Designing a nanobody against a bacterial DUF1905 protein

The target is a bacterial DUF1905 domain-containing protein: MSYRFSAKIWQYKTAGGWYFVSVPERLSKEIRKCNKDLEQGWGRLKARVKTGSSEWDTAIWYDSKMVSYILPLNAPIRRKENLITGMRIVVEVRV

The starting nanobody, numbered sequentially along its chain, is: QVQLQESGGGLVQPGGSLRLSCAASGTIDGPINMGWYRQAPGKERELVASIFYNGDTKYAESVEGRFTISRDNVKNTLYLQMNSLKPEDTAMYYCRDAVTNSWGQGTQVTVSS

Modelled complex:
């Protein structure tokens, strides 16, 4: 199942923190409802992700405090797509 | 590519303590989901403790209250403080990075008199 959304890039502020986009809460509820039995630790679901000119395999993780899946953006992807904190990007996630 | 190197295992008497370390190299952005697993002879590898990007932790019921997982995101190092060790804790202990599905080589913990 494929989901397309716009989200703002954020960085978790602990020393050495990661960069993410959050899957909107409404879509996160739908994804979880349909895929709960496939979740691994910390709500991990395998995902194929597309943004800009990049498409890669990764995972989304369920953050119960945010009631949302978070999608990590690794350094190679951020460098290739020129992604920075605060930027809004269009993302397609296939779970 | 992430490389994981465990250290700190050894032989200890019941009731003793050990501190395991796992140094991660390769990825500079830090781990999202890291954990300690263990495998005793003749048993399947089981989760001991895990830590999420936001600092939330989970523990196996058998170790809760005795073991403490922590990490240093700047040094990319994961720790497991093991107190009140029991013979049942004897196992090979492995560090895992769930983002890259990478495993260390393991460090042996033996609790025996």
């Amino acid at each position: 199942m494929s989901y397309r959304f716009s989200a703002k890039i954020w960085q978790y502020k602990t020393a050495g923190g990661w960069y993410f986009v959050s899957v909107p809460e409404r879509l996160s509820k739908e994804i979880r409802k349909c895929n709960k039995d496939l979740e691994q630790g910390w709500g991990r679901l395998k995902a194929r992700v597309k943004t800009g000119s990049s498409e890669w395999d990764t995972a989304i993780w369920y953050d119960s405090k945010m009631v949302s899946y978070i999608l990590p953006l690794n350094a190679p992807i951020r460098r290739k797509e020129n992604l920075i904190t605060g930027m809004r990007i269009v993302v397609e996630v296939r779970v | 590519q992430v490389q994981l190197q465990e250290s700190g295992g050894g032989l200890v008497q019941p009731g003793g303590s050990l501190r395991l370390s796992c140094a991660a190299s390769g990825t500079i952005d830090g781990p999202i989901n890291m954990g300690w697993y263990r495998q005793a002879p003749g048993k399947e590898r089981e989760l001991v403790a895990s830590i999420f990007y936001n600092g939330d932790t989970k523990y196996a019921e058998s170790v809760e209250g005795r073991f403490t997982i922590s990490r240093d995101n700047v040094k990319n190092t994961l720790y497991l403080q093991m107190n009140s060790l029991k013979p049942e804790d004897t196992a090979m202990y492995y560090c895992r990075d769930a983002v890259t599905n990478s495993w260390g080589q393991g460090t042996q913990v033996t609790v025996s008199s």

All structures and binding outcomes here are computed predictions, and none has been measured in an experiment.

What does I32L/A98L/N101D do to the starting nanobody? In CDR1, I32 rests against the target's W18, F20, W61 and P72. In CDR3, A98 grazes target R44 and W61, while N101 has no lasting partner.

Prediction: The variant is computed to be favorable and becomes the baseline, the design to beat. L32 gives up W61, but L98 packs there and hydrogen-bonds to R44 through its backbone. D101 forms a salt bridge with R44. Added nonpolar surface and paired charges could both contribute.

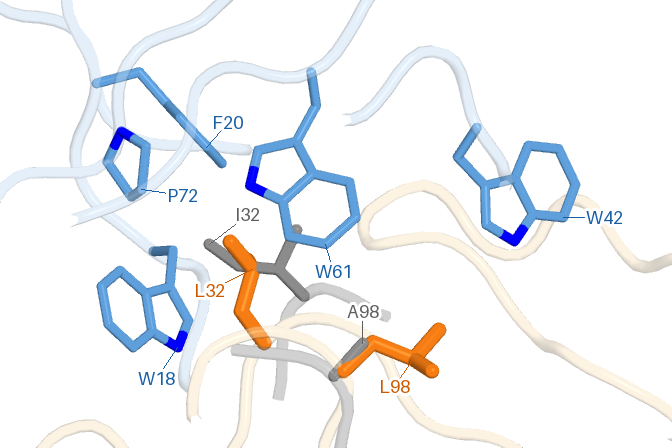
I32L and A98L near target W18, F20 and W61, with old side chains gray, new ones orange and target residues blue. Dashes in these pictures mark polar contacts in a single prediction; the text follows the consensus of the predictions, so the two can differ.

How does I51V/F52L/D101E fare? In CDR2, I51 brushes the target's W42 and F52 lies against W42 and W61. D101 pairs with target R44.

Prediction: It is predicted to bind much worse. E101 bridges to both R44 and K46, but V51 has no stable contact and L52 keeps only W42. Leucine may be too short to span this site.

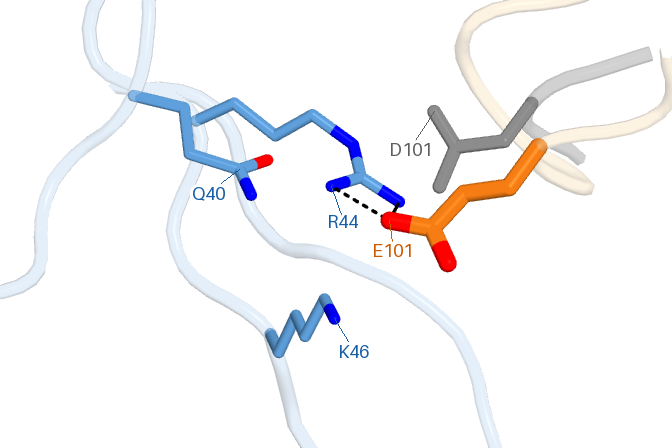
D101E beside target Q40, R44 and K46.

What about L32N/T57H/L98F? L32 contacts the target's W18, F20 and P72, CDR2's T57 skims W42, and L98 meets R44 and W61.

Prediction: The mutations are expected to hurt, so the baseline stays. F98 adds W42 and H57 changes little. N32 hydrogen-bonds to W18 but leaves F20 and P72, and nearby D29 loses its bonds to W18 and A75. This CDR1 rearrangement may be the cost.

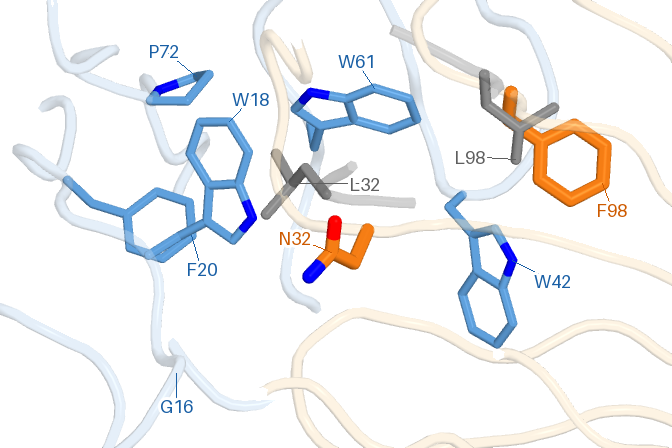
L98F and L32N among target W18, F20, W42 and W61.

How does Y53I/D56K/D101S compare? CDR2's Y53 nestles among the target's W10, Y12, F20 and I70 and hydrogen-bonds to D63. D56 lies on target W42, and D101 pairs with R44.

Prediction: The predicted effect is strongly negative, with no reliable binding arrangement. Losing an aromatic ring and two acids against a basic target could explain it.

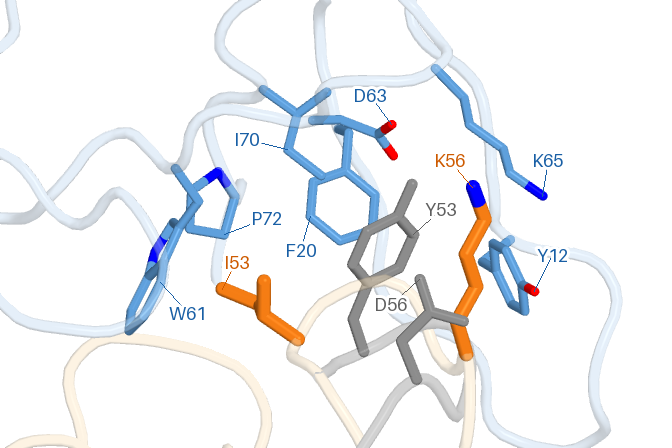
Y53I and D56K near target Y12, F20, D63 and K65.

What happens with D29T/L32K/I51R? CDR1's D29 hydrogen-bonds to the target's W18 and A75, touches N74 and forms a salt bridge with R78. L32 sits on W18, F20 and P72, and I51 grazes W42.

Prediction: The variant is computed to be very unfavorable and cannot be placed with confidence. Threonine cannot pair with R78's charge, and lysine probably suits the nonpolar patch poorly.

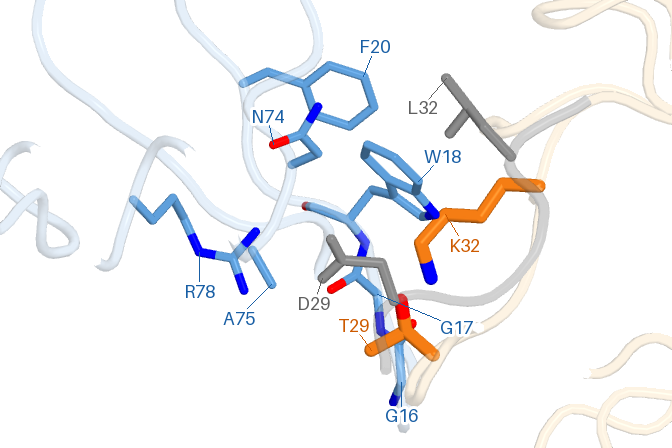
D29T and L32K, overlaid on the baseline pose, near target W18, F20 and R78.

Where does N33F/M34A/F52Y lead? In CDR1, N33 contacts the target's W61 and M34 has no regular target partner. F52 lies against W42 and W61.

Prediction: This variant is predicted to bind better and is the new baseline. F33 and Y52 keep their predecessors' partners, and A34 stays out of contact. Binder T27 gains P76, while P31 and V99 engage W18 as L32 leaves it. A phenyl ring plausibly covers W61 better than an amide, though no mutation is isolated.

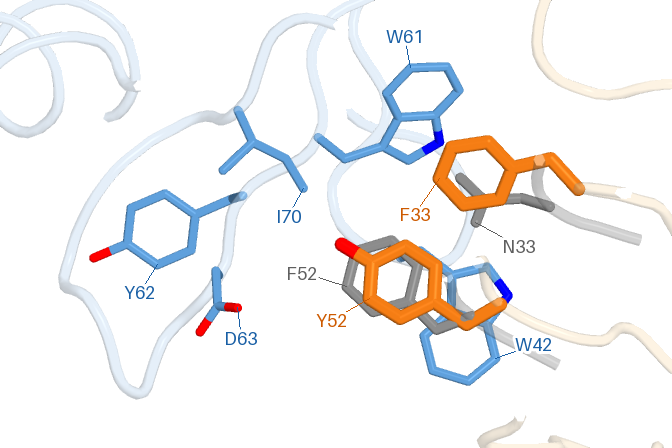
F52Y and N33F beside target W42 and W61.

What does G30S/Y53K/L98D bring? CDR1's G30 skims the target's G16 and W18, Y53 packs against Y12, F20 and I70, and L98's backbone bonds to R44.

Prediction: It is expected to hurt badly. S30 gains a backbone bond to W18 and D98 keeps the one to R44, but K53 loses F20. The nanobody shifts, and D29 stops packing against N74 and A75. Lysine seems a poor substitute in this aromatic cluster.

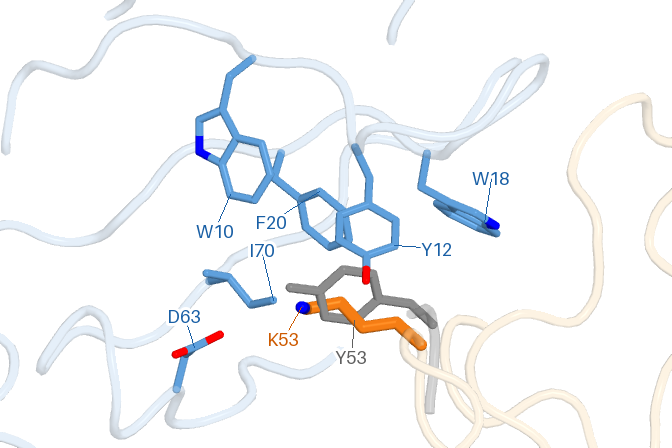
Y53K among target Y12, F20, D63 and I70.

How about G30S/K58Q/D101G? G30 lies at the edge of the target's G16 and W18, and CDR2's K58 rests on W42. In this baseline, D101 only brushes R44 and K46.

Prediction: Binding is predicted to be much worse. S30 bonds to W18 through its backbone, Q58 retains W42, and G101 has no steady partner. These modest changes do not explain so large a drop.

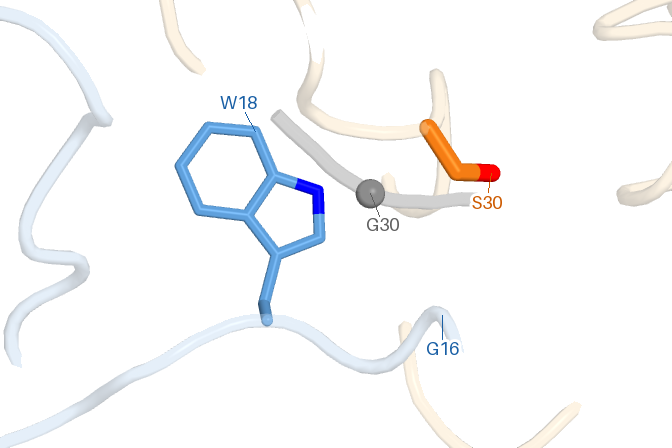
G30S next to target G16 and W18.

What follows from G30Y/S50V/T57I? G30 grazes the target's G16 and W18. CDR2's S50 hydrogen-bonds to W42, which T57 touches lightly.

Prediction: The predicted effect is large and negative, despite new hydrogen bonds from binder Y52, Y53 and V99. Y30 hardly meets W18, I57 has no stable contact, and V50 merely packs against W42. Losing serine's hydrogen bond may matter, as may glycine's flexibility.

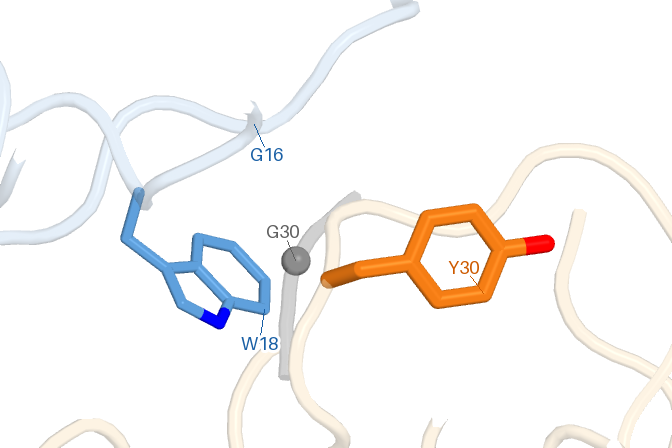
G30Y next to target G16 and W18.

What is the effect of D29S/Y53D/L98R? D29 contacts the target's W18, N74 and A75, Y53 sits among Y12, F20 and I70, and L98 bonds to R44.

Prediction: It is computed to be highly unfavorable, and no convincing complex emerges. Aspartate offers the aromatic cluster little surface, and arginine at 98 could repel target R44.

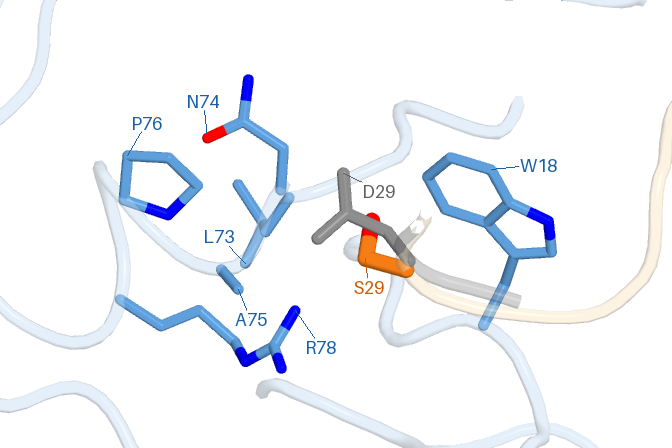
D29S, overlaid on the baseline pose, near target N74, A75 and R78.

How does P31L/L32P/Y52R turn out? CDR1's P31 touches the target's G17 and bonds to W18 through its backbone. L32 now has no steady partner, and Y52 lies against W42 and W61.

Prediction: The mutations are expected to help, and the baseline takes all three. R52 stays on W42 and forms a salt bridge with D63. L31 only skims W18, but P32 and Y53 pack there and D29 regains its backbone bond to it. Arginine's reach and charge may contribute, along with a reshaped CDR1.

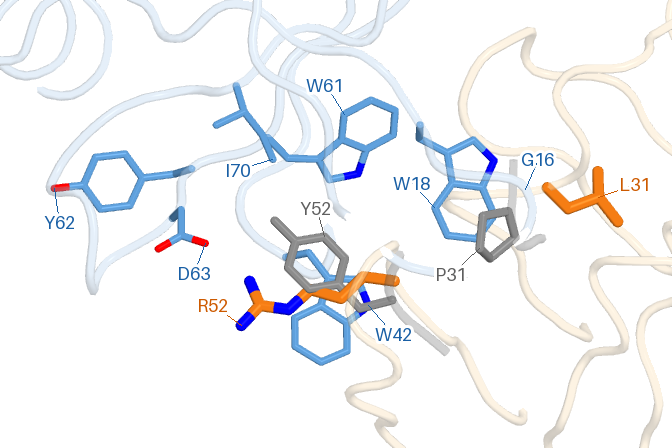
Y52R and P31L near target W18, W42 and D63.

What does G30V/P32N/R52L change? G30 brushes the target's W18, P32 rests on it, and R52 contacts W42 and D63.

Prediction: The variant is predicted to bind worse. V30 remains marginal, and N32 keeps W18 while adding a hydrogen bond to N74. L52 holds W42 but loses the salt bridge, again suggesting that leucine lacks the reach needed here.

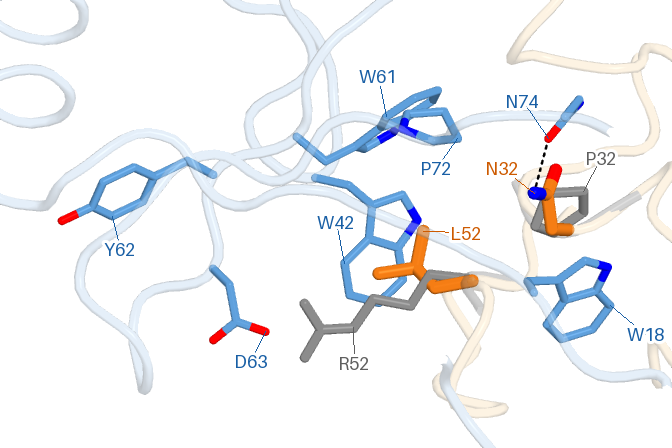
R52L and P32N near target W18, W42, D63 and N74.

How does I28L/F33G/L98N do? CDR1's I28 touches the target's A75, F33 lies against F20 and W61, and L98 both packs on R44 and bonds to it.

Prediction: The predicted effect is sharply negative. L28 only grazes P76, G33 scarcely reaches W61, and N98 keeps just the backbone bond. Binder V99 also leaves P72. Lost nonpolar packing is the likely cause.

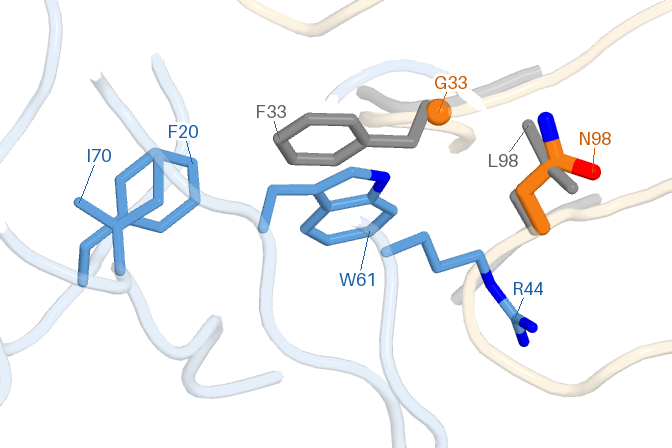
L98N and F33G near target F20, R44 and W61.

What comes of F33M/L98M/D101S? F33 contacts the target's F20 and W61, L98 meets R44, and D101 now forms salt bridges with R44 and K46.

Prediction: This combination is computed to be unfavorable. The methionines preserve the old contacts, and M33 adds I70. S101 offers only a hydrogen bond to R44, so the missing charge is a reasonable suspect.

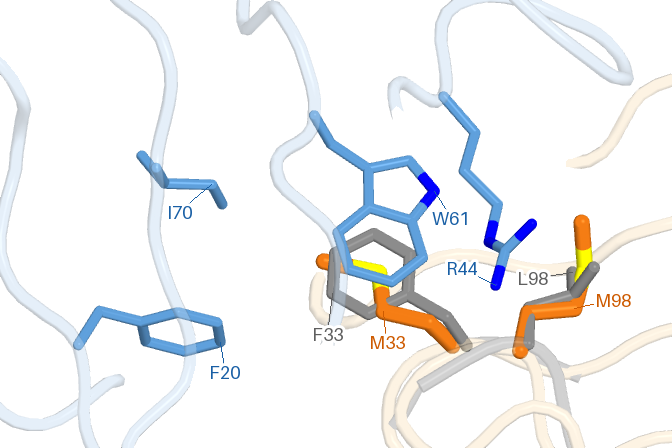
F33M and L98M near target F20, R44, W61 and I70.

What about L31P/P32I/F33N, which restores these starting residues? L31 grazes the target's W18, P32 packs on it, and F33 covers F20 and W61.

Prediction: The reversal is expected to hurt considerably. P31 stays peripheral and I32 spreads over W18, F20 and P72, but N33 keeps only W61. Binder Y53 loses W18 and L98 stops packing on R44. Extra contact at 32 apparently cannot compensate.

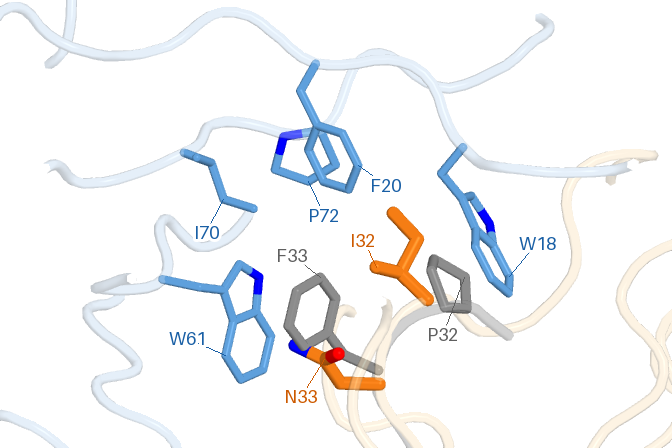
P32I and F33N among target W18, F20, W61 and P72.

Where does F33P/T57E/D101W land? F33 lies on the target's F20 and W61, T57 skims W42, and D101 pairs with R44 and K46.

Prediction: It is predicted to bind far worse. W101 spreads across target Q40, R44, K46 and A59 and bonds to T58's backbone, while E57 stays marginal. P33 has no lasting contact, and framework R71 and N73 leave W18. Tryptophan's bulk seems not to repay the lost packing and salt bridges.

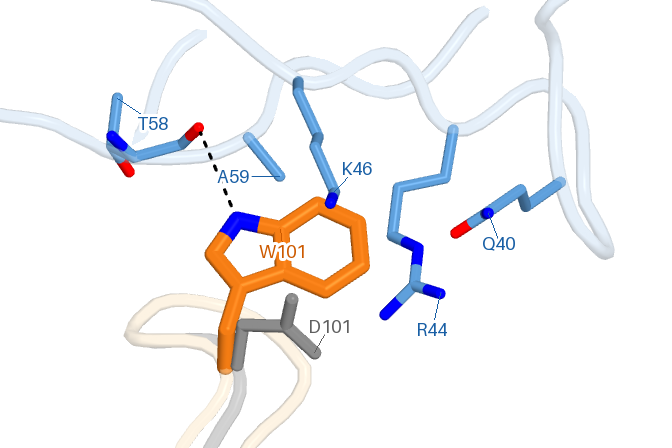
D101W beside target Q40, R44, K46, T58 and A59.

How does D29E/F33D/L98V compare? D29 engages the target's W18, N74, A75 and R78. F33 contacts F20 and W61, and L98 meets R44.

Prediction: The variant is computed to be strongly unfavorable. E29 keeps its links to A75 and R78, and D33 bonds to W61 and pairs with R44. However, D33 leaves F20, and E29 and V98 lose their backbone bonds to W18 and R44. A charge probably fits poorly against these aromatic rings.

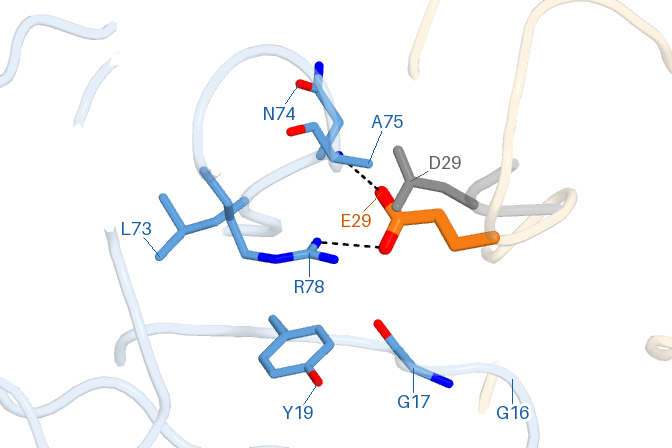
D29E near target N74, A75 and R78.

What happens with P32I/F33D/D101N? P32 rests on the target's W18, F33 on F20 and W61, and D101 pairs with R44 and K46.

Prediction: The predicted effect is heavily negative. I32 adds W61 and D33 again pairs with R44, but N101 has no stable partner and L98's backbone bond disappears. An acid at 33 does not appear to replace one at 101.

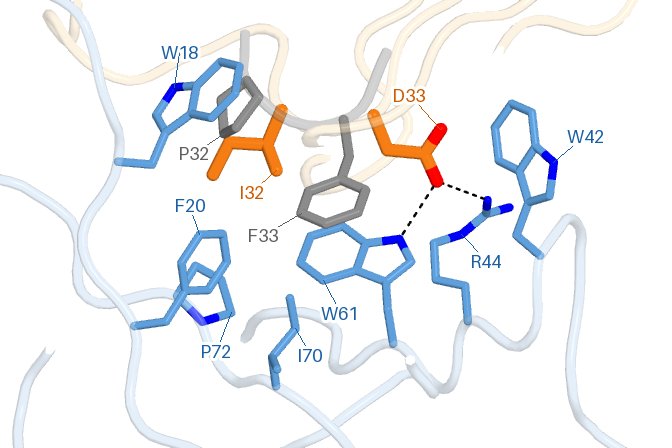
F33D and P32I among target W18, F20, R44 and W61.

What does D29E/P32H/S50E do? D29 contacts the target's W18, N74, A75 and R78, P32 lies on W18, and S50 hydrogen-bonds to W42.

Prediction: These mutations are expected to hurt. H32 keeps W18, and E29 holds A75 and R78 but loses W18 and N74. E50 only brushes G41 and W42. The longer acids may fit less precisely.

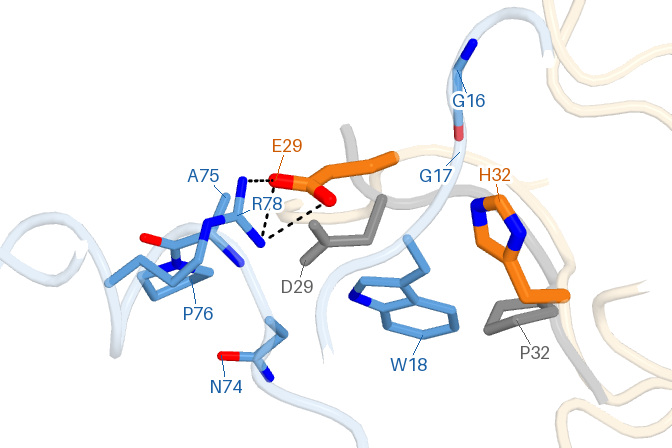
D29E and P32H near target W18, A75 and R78.

The best design carries P31L/I32P/N33F/M34A/F52R/A98L/N101D. It has a confidently modelled interface and is predicted to bind much better than the start: QVQLQESGGGLVQPGGSLRLSCAASGTIDGLPFAGWYRQAPGKERELVASIRYNGDTKYAESVEGRFTISRDNVKNTLYLQMNSLKPEDTAMYYCRDLVTDSWGQGTQVTVSS

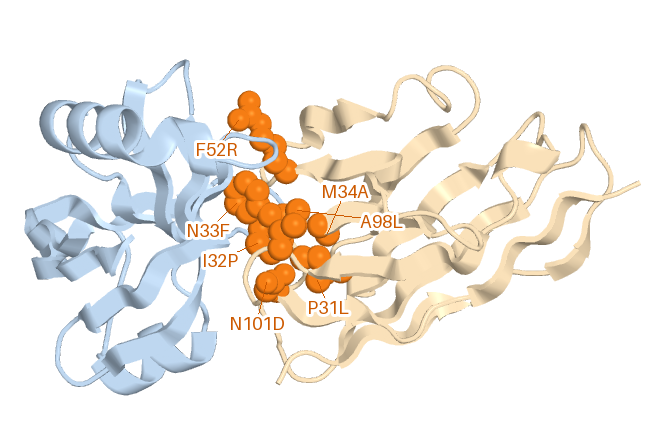
The final complex, with the target pale blue, the nanobody pale orange and side chains that differ from the start as orange spheres.

The predictions favor covering the target's aromatic surface and pairing with the charges around it, although mutations always came in groups, so individual preferences are inferred. In the nanobody's CDR1, that means aspartate at 29 for target A75 and R78, proline at 32 against W18, and phenylalanine at 33 over F20 and W61. CDR2 does best with serine at 50 bonding to W42, arginine at 52 spanning W42 and D63, and tyrosine at 53 among Y12, W18, F20 and I70. In CDR3, leucine at 98 and aspartate at 101 suit the basic patch at R44 and K46, while V99 packs on W61 and P72.

The predictions argue against small or charged residues at 33, leucine at 52, and replacing G30, Y53 or either aspartate at 29 and 101. A new salt bridge or hydrogen bond is not expected to help when it comes at the expense of packing on the target's aromatic rings.